# Nanobody mutations against Nodulation protein L

The target is Nodulation protein L.

Target sequence: MPLKPLMRIHDPESLARGEREFSAEFRAMSQRVLRATELTSRLNVLPFEDEAGKAALFEQLFGQPLPKRVTIYPPFYTDHGLRLELAERVFINQGCTFLDYAGIRLGAGVMVGPKATFITMSHPVDPGERRLYLTGAPIEVEENVWIGAGATLLPGVRIGRDAVIAAGAVVADDVPAASLVAGPKAAVLRQW

Starting nanobody, numbered sequentially along the chain: QVQLVESGGGLVQAGGSLRLSCAASGFEIEFYKMAWYRQAPGKEREWVAAISVDGDSTKYADSVKGRFTISRDNAKNTVYLQMNSLKPEDTAVYYCYVSIDSTYWGQGTQVTVSA

Predicted starting complex, target first:
Amino acid sequence: MPLKPLMRIHDPESLARGEREFSAEFRAMSQRVLRATELTSRLNVLPFEDEAGKAALFEQLFGQPLPKRVTIYPPFYTDHGLRLELAERVFINQGCTFLDYAGIRLGAGVMVGPKATFITMSHPVDPGERRLYLTGAPIEVEENVWIGAGATLLPGVRIGRDAVIAAGAVVADDVPAASLVAGPKAAVLRQW
Amino acid sequence: QVQLVESGGGLVQAGGSLRLSCAASGFEIEFYKMAWYRQAPGKEREWVAAISVDGDSTKYADSVKGRFTISRDNAKNTVYLQMNSLKPEDTAVYYCYVSIDSTYWGQGTQVTVSA
């Protein structure tokens, strides 16, 4: 299913005047991307034992304190942070990236393996439209899902309760509850 | 310049209700998560409630869940906190909060709940 337009990049009244001023929403998103990047750059160099420092930076990233028993091991990356919703007991291992502008929800007890990537925004594939607007759709991960190391979740996917996403999988479609999904496994292409 | 101005505080008896308002200026709240915090005398400031950017998700501290409701009116650039079944331990200064390019707080509004 093609992604829907979510955000015009330029102000439509400006375009009507032959100008290319950014839209209010795009400016707000851009400002937030810069802030989130500044915050994660600081978070990711803190000593691991500096619990107060980490908590303060996560609070600014998420706009609220972390929920009960949520664990996030740095490095942590997001380009927004305010649309990543974490339920209780979520575990996020090192090196994960959340591009959360269109919304990401992780249900209770979700475990995220290292270097997993969540993408909710994209660009039109048409070269003529590519710089006119952004597309996207939210990601929803139900309770007790295990997301393997290096997995990539694409915009708009829903992952059912108790599912397992194998390491390195690229998830482009919904995953039923209590299912294991995997991408292509390595094969021997040459020996010497 | 970003400003947050709280209002609606006051003195109320236990079991009563109050509605706090946070009028924002200098930015459009429709693009940001908004939150309420409170600080009781001699205690650290604590988070009370948050409302998502789209308004479709609300979260609350355990001490207020079921009694307080956060809401937003983007057209009025205002966030609300409806406080019901108030208890003396809810006595605090209540602050509106937003994280944009920096952290911004309002000046606060005093809520006092008498036994």
């Amino acid at each position: 299913m093609p992604l829907k337009p979510l955000m015009r990049i330029h102000d439509p009244e400006s375009l009507a005047r032959g100008e290319r001023e950014f839209s209010a929403e795009f400016r707000a998103m851009s400002q937030r991307v810069l802030r989130a990047t500044e915050l994660t750059s600081r978070l990711n160099v803190l000593p691991f034992e500096d619990e107060a420092g980490k908590a303060a930076l996560f609070e600014q990233l998420f706009g609220q304190p972390l929920p009960k028993r949520v664990t996030i091991y740095p490095p942590f990356y997001t380009d927004h942070g305010l649309r990543l919703e974490l339920a209780e007991r979520v575990f996020i291992n090192q090196g994960c990236t959340f591009l959360d502008y269109a919304g990401i929800r992780l249900g209770a007890g979700v475990m995220v393996g290292p270097k997993a990537t969540f993408i909710t925004m994209s660009h039109p594939v048409d070269p003529g439209e590519r710089r006119l607007y952004l597309t996207g759709a939210p990601i929803e991960v139900e309770e007790n899902v295990w997301i393997g190391a290096g997995a990539t979740l694409l915009p708009g996917v829903r992952i059912g309760r108790d599912a397992v996403i194998a390491a390195g999988a690229v998830v482009a479609d919904d995953v039923p509850a209590a299912s294991l999904v995997a991408g292509p496994k390595a094969a021997v292409l040459r020996q010497w | 310049q970003v400003q947050l101005v709280e209002s609606g505080g006051g003195l109320v008896q236990a079991g009563g209700s109050l509605r706090l308002s946070c009028a924002a200026s200098g930015f459009e709240i429709e693009f940001y998560k908004m939150a309420w915090y409170r600080q009781a005398p001699g205690k650290e400031r604590e988070w009370v409630a948050a409302i998502s950017v789209d308004g479709d998700s609300t979260k609350y501290a355990d001490s207020v869940k079921g009694r307080f409701t956060i809401s937003r009116d983007n057209a009025k650039n205002t966030v609300y906190l409806q406080m019901n079944s108030l208890k003396p331990e809810d006595t605090a200064v209540y602050y509106c909060y937003v994280s944009i390019d920096s952290t911004y707080w309002g000046q606060g509004t005093q809520v006092t709940v008498s036994a």

All structures and binding effects here are predictions from modelled interfaces, not measurements.

## S to G at position 102

The binder's S102, in CDR3, only grazes target R35. With glycine in place, the target is predicted to be engaged better than by the starting design, and this design becomes the parent. G102 is just as peripheral, so contacts do not explain the gain; glycine may let the loop bend more comfortably.

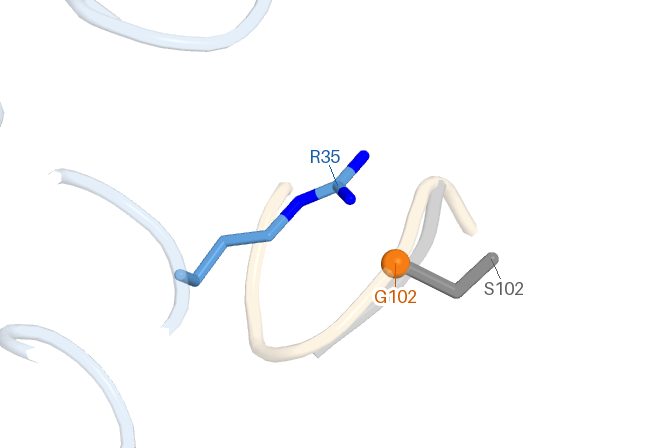
S to G at position 102 beside target R35, with the old side chain gray, the new one orange and target residues blue. These views use one predicted model apiece and draw its polar contacts as dashes; the text goes by what most predictions agree on, which may be fewer bonds.

## K to R at position 33

K33, in the binder's CDR1, hydrogen-bonds to target Q64 and the F62 backbone, lies against F62, G63 and L82, and forms a salt bridge with E85. The arginine variant's predicted affinity comes out far behind the parent's. No reliable bound arrangement emerges. Arginine keeps the charge, but its broad, flat tip probably cannot fit where lysine's compact amine does.

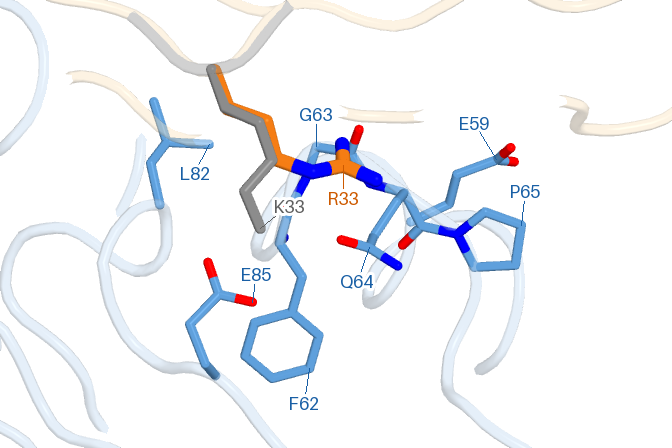
K to R at position 33, laid onto the parent's pose near target F62, Q64 and E85.

## A to G at position 35

The binder's A35, in CDR1, brushes target G63. After the mutation, the modelled binder holds on far more loosely than the parent, and its placement is uncertain. So light a contact hardly explains this; glycine may instead destabilize the nanobody's binding face.

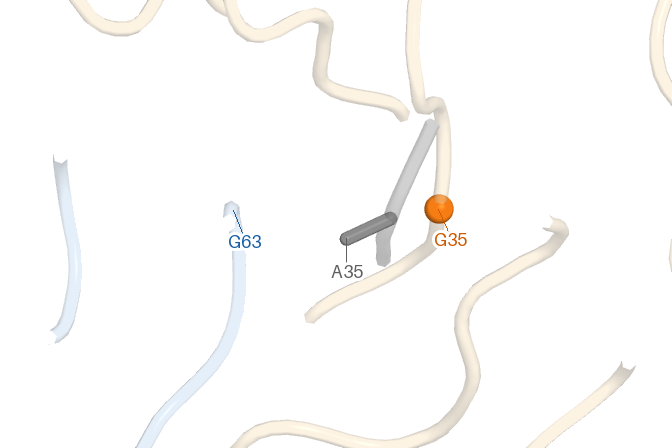
A to G at position 35 near target G63.

## Y to S at position 97

Y97, in the binder's CDR3, rests against target G63. The predicted effect of serine is strongly unfavorable, and the complex cannot be modelled with confidence. Glycine leaves its backbone exposed for a flat ring to cover, and serine is probably too short to do so.

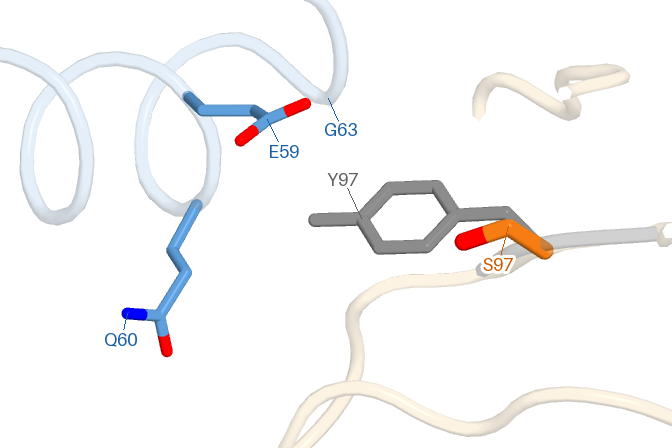
Y to S at position 97, laid onto the parent's pose near target E59, Q60 and G63.

## V to W at position 53

The binder's V53, in CDR2, leans on R83 in a target loop. With tryptophan, the target is predicted to be engaged better, and this design becomes the parent. W53 keeps the R83 contact, and the backbone of binder F31 gains a hydrogen bond to that arginine. A broad aromatic ring likely suits arginine's long chain and flat, charged tip.

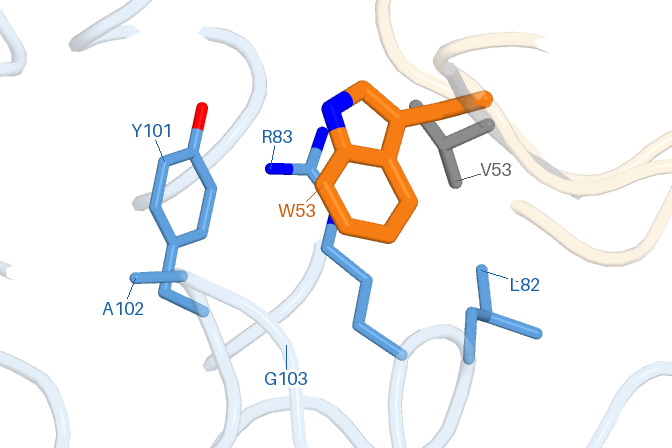
V to W at position 53 among target L82, R83, A102 and G103.

## G to Y at position 102

The binder's G102 sits at the fringe of target R35. The tyrosine variant's computed affinity comes out behind the parent's. Y102 finds no lasting partner, although binder K33 picks up contact with target F62. As with serine, a side chain here may restrict the loop without giving anything back.

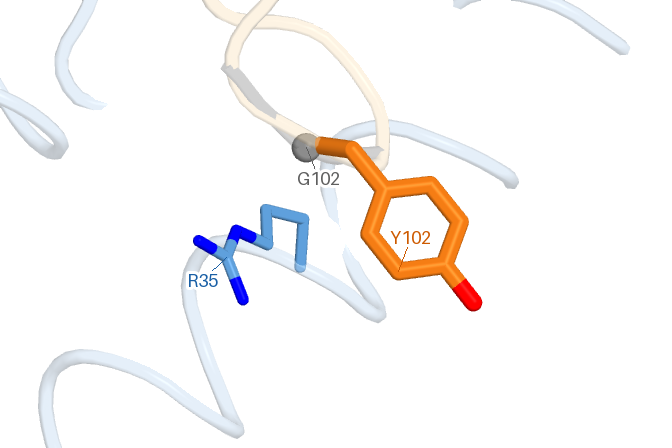
G to Y at position 102 beside target R35.

## Y to V at position 32

Y32, in the binder's CDR1, hydrogen-bonds to target Q31. With valine, the binder is expected to hold on about as tightly as the parent, which is retained. V32 makes no persistent contact, binder F31 leaves target A24 and A28, and binder K33 trades contact with target L82 for Q64. The Q31 bond appears dispensable.

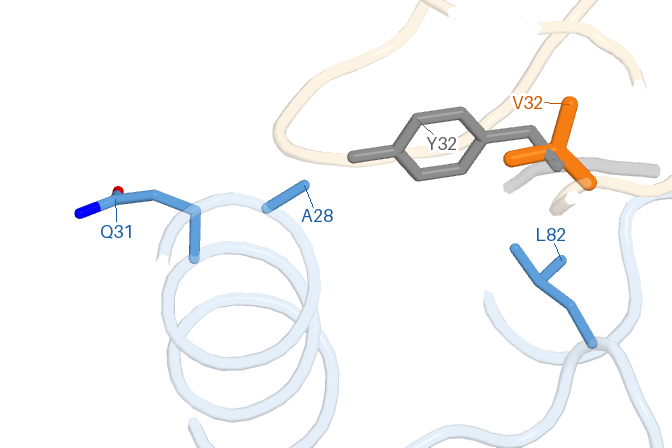
Y to V at position 32 near target A28, Q31 and L82.

## S to R at position 52

The binder's S52, in CDR2, just reaches target E85. Arginine's predicted effect on binding is unfavorable. Although an acidic partner is nearby, R52 ends up close to target R105, and repulsion between the positive charges is the likely cost.

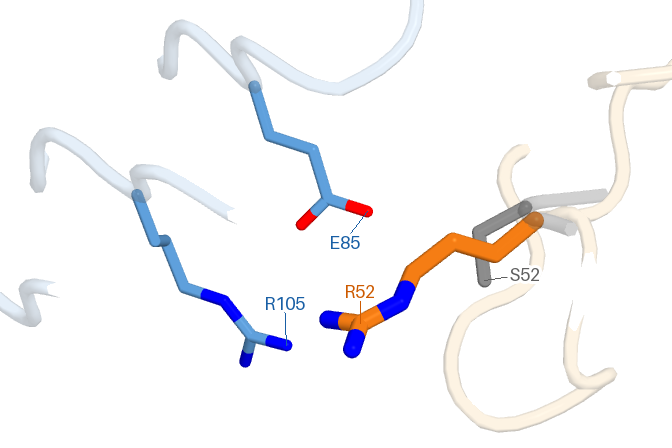
S to R at position 52 near target E85 and R105.

## S to T at position 99

S99, in the binder's CDR3, hydrogen-bonds to target R32 and the Q60 backbone. With threonine, predicted engagement matches that of the parent, which stays. T99 gives up those bonds and settles against target L82, so nonpolar contact from its methyl group may offset the loss.

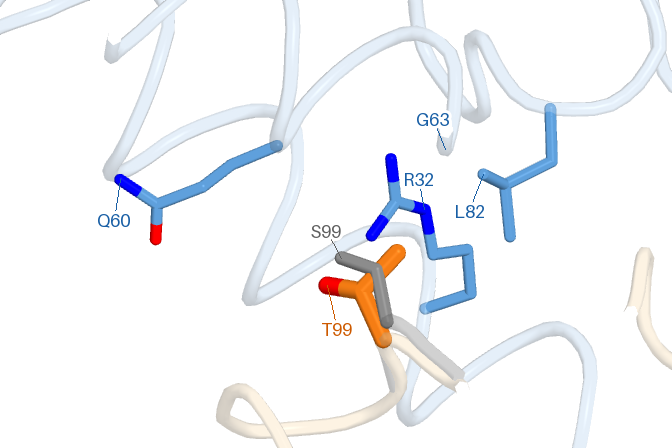
S to T at position 99 among target R32, Q60, G63 and L82.

## D to G at position 101

The binder's D101, in CDR3, lies against target Q31 and hydrogen-bonds to it. The glycine variant's predicted affinity falls behind the parent's. G101 only skims target Q31 and R35. Losing the polar contact, or adding slack beside binder G102, may account for the drop.

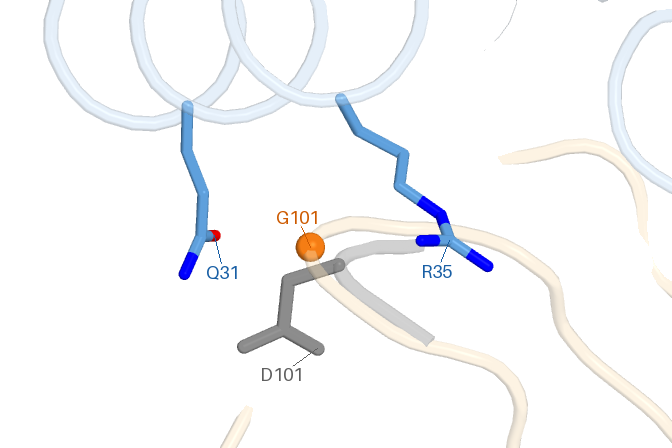
D to G at position 101 near target Q31 and R35.

## K to H at position 33

In this parent, binder K33 hydrogen-bonds to target Q64 and the F62 backbone and contacts G63 and L82. With histidine, the binder is predicted to hold on far more loosely, and no dependable complex results. Shorter and mostly uncharged, histidine probably cannot reach and satisfy lysine's partners.

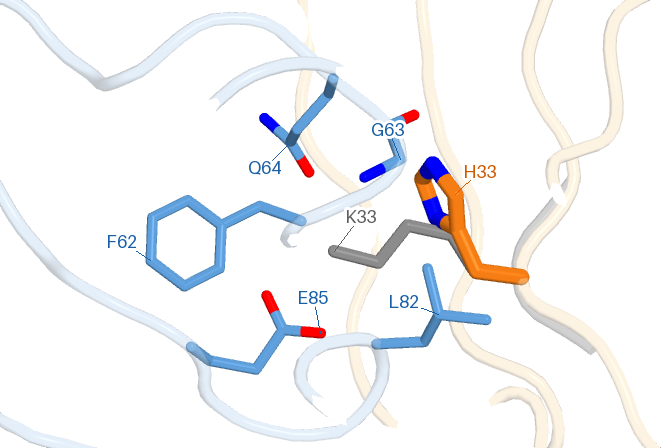
K to H at position 33, laid onto the parent's pose near target F62, Q64 and L82.

## F to L at position 31

F31, in the binder's CDR1, covers target A24, E25 and A28, while its backbone hydrogen-bonds to R83. Leucine's computed effect is favorable, and this design becomes the parent. L31 keeps the E25 contact and the backbone bond. Binder W53 gains target G103 and binder S57 gains E85, while K33 loses L82. Removing the rigid ring may let CDR2 seat more closely.

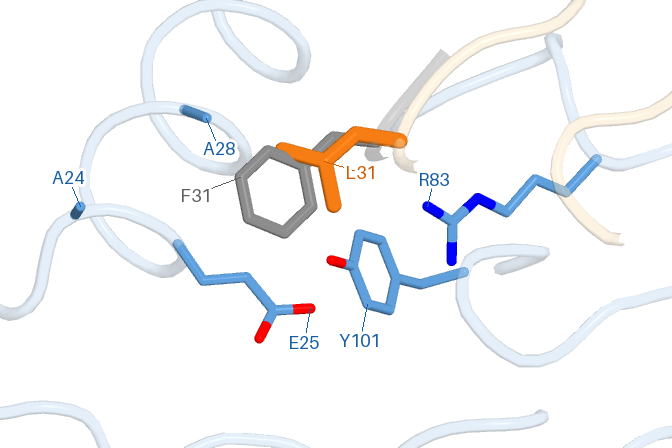
F to L at position 31 near target A24, E25, A28 and R83.

## I to Y at position 100

The binder's I100, in CDR3, hydrogen-bonds to target R32 through its backbone. With tyrosine, the target is predicted to be engaged as well as by the parent, which is kept. Y100 preserves that bond, which plausibly explains the tolerance. Binder W53 loses target A102 and G103, and binder S99 loses its R32 bond, at no evident net cost.

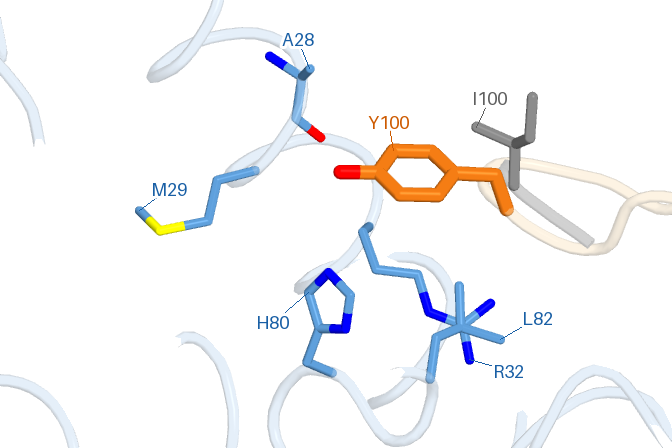
I to Y at position 100 near target A28, R32 and L82.

## K to F at position 33

Binder K33 now lies along target F62, G63 and Q64, with hydrogen bonds to Q64 and the F62 backbone and a salt bridge to E85. The phenylalanine variant's predicted affinity comes out far behind, and its position on the target is unresolved. A nonpolar ring offers neither hydrogen-bond donors nor charge, so bulk alone seems inadequate.

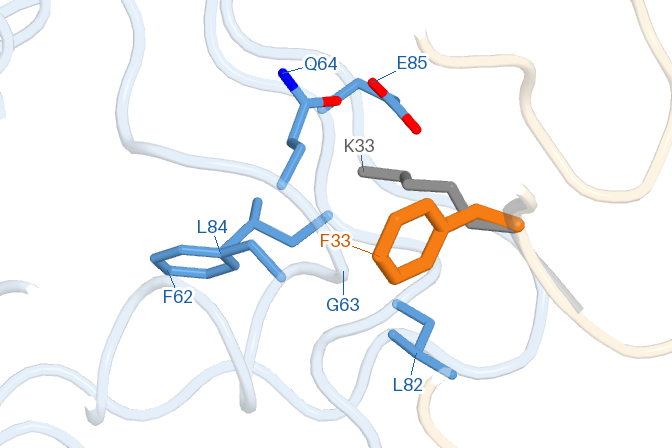
K to F at position 33, laid onto the parent's pose near target F62, Q64 and E85.

## L to R at position 31

The binder's L31 touches target E25 and bonds to R83 through its backbone. With arginine, the modelled grip is about as tight as that of the parent, which remains in place. R31 shifts to target A28 and keeps the backbone bond, without forming a salt bridge to E25. Both leucine and arginine are more flexible than phenylalanine, which may be what suits this spot.

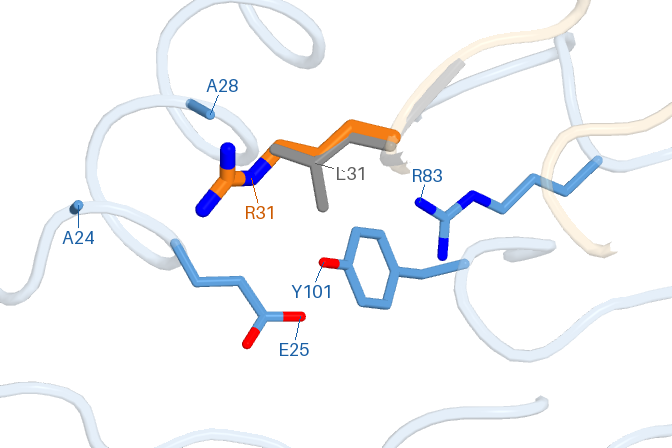
L to R at position 31 near target E25, A28 and R83.

## W to V at position 53

Binder W53 spans target R83, A102 and G103. Restoring valine is predicted to be strongly unfavorable. V53 reaches only L82 and R83, and binder S57 loses target E85, although binder K33 regains L82. The ring's greater area probably helps seat CDR2. The loss exceeds tryptophan's earlier gain, suggesting that it matters more alongside binder L31.

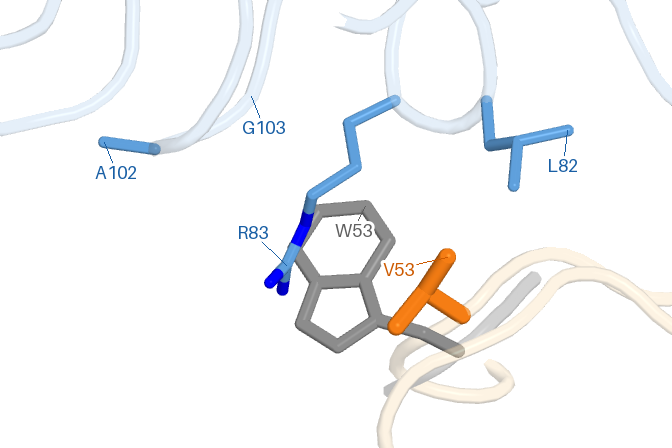
W to V at position 53 among target L82, R83, A102 and G103.

## K to D at position 33

Binder K33 links target Q64, the F62 backbone and E85. With aspartate, predicted engagement is far worse than the parent's, and no trustworthy binding orientation appears. Aspartate is short and brings a negative charge toward E85. Together with the other substitutions here, this suggests that lysine's reach, slim shape and charge all matter.

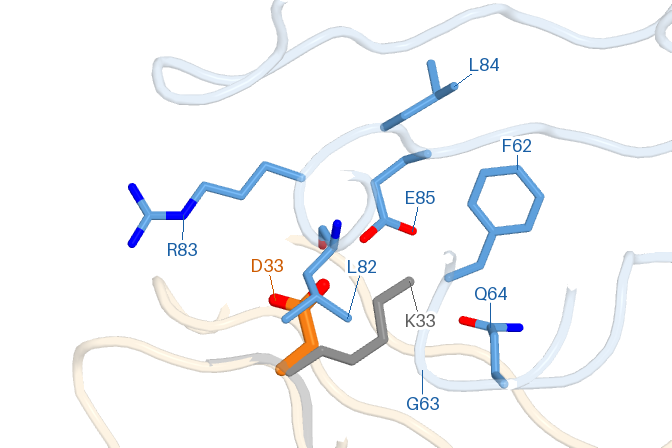
K to D at position 33, laid onto the parent's pose near target F62, Q64 and E85.

## Y to R at position 97

The binder's Y97 covers target G63. The arginine variant's computed affinity comes out far behind the parent's. R97 only brushes target E59, Q60, G63 and Q64. Binder S99 loses its hydrogen bonds and W53 loses target A102; new contacts between binder S99 and target L82, and between binder D54 and target R105, do not compensate. Like serine, arginine seems unable to replace the flat ring.

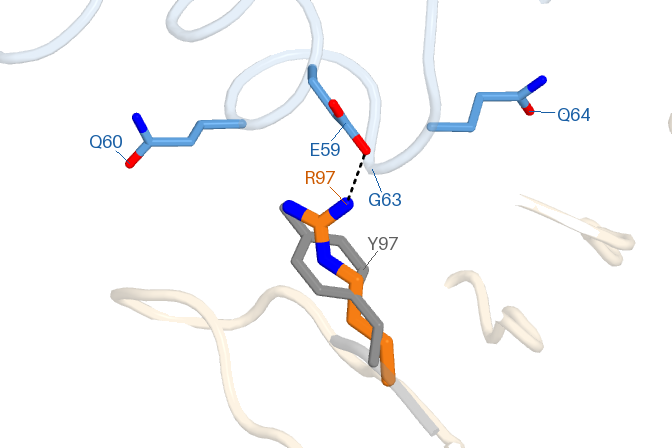
Y to R at position 97 near target E59, Q60, G63 and Q64.

## The best design and what the target favors

The best design carries S to G at position 102, V to W at position 53 and F to L at position 31. It is predicted to bind far better than the starting nanobody, with a confidently modelled interface.

Final sequence: QVQLVESGGGLVQAGGSLRLSCAASGFEIELYKMAWYRQAPGKEREWVAAISWDGDSTKYADSVKGRFTISRDNAKNTVYLQMNSLKPEDTAVYYCYVSIDGTYWGQGTQVTVSA

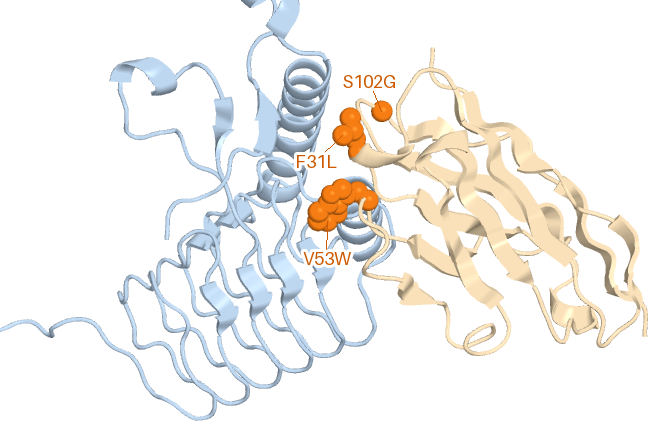
The whole final complex, with the target pale blue, the binder pale orange and the side chains that differ from the start as orange spheres.

The predictions favor a binder built around lysine at position 33, facing target F62, Q64 and E85, tyrosine at 97 over target G63, and tryptophan at 53 against target R83. They also favor alanine at 35, aspartate at 101, glycine at 102, and leucine or arginine at 31. The tested mutations at binder positions 32, 99 and 100 make little difference.

Other modelled contacts remain untested: binder Y37 with target E59, W47 with Q64 and P65, and the salt bridges from binder K59 to target E85 and binder D62 to target K68.

The predictions argue against replacing the binder's K33, even with arginine, removing the rings at 53 or 97, putting glycine at 35 or 101, adding bulk at 102, or placing a positive charge at 52 beside target R105.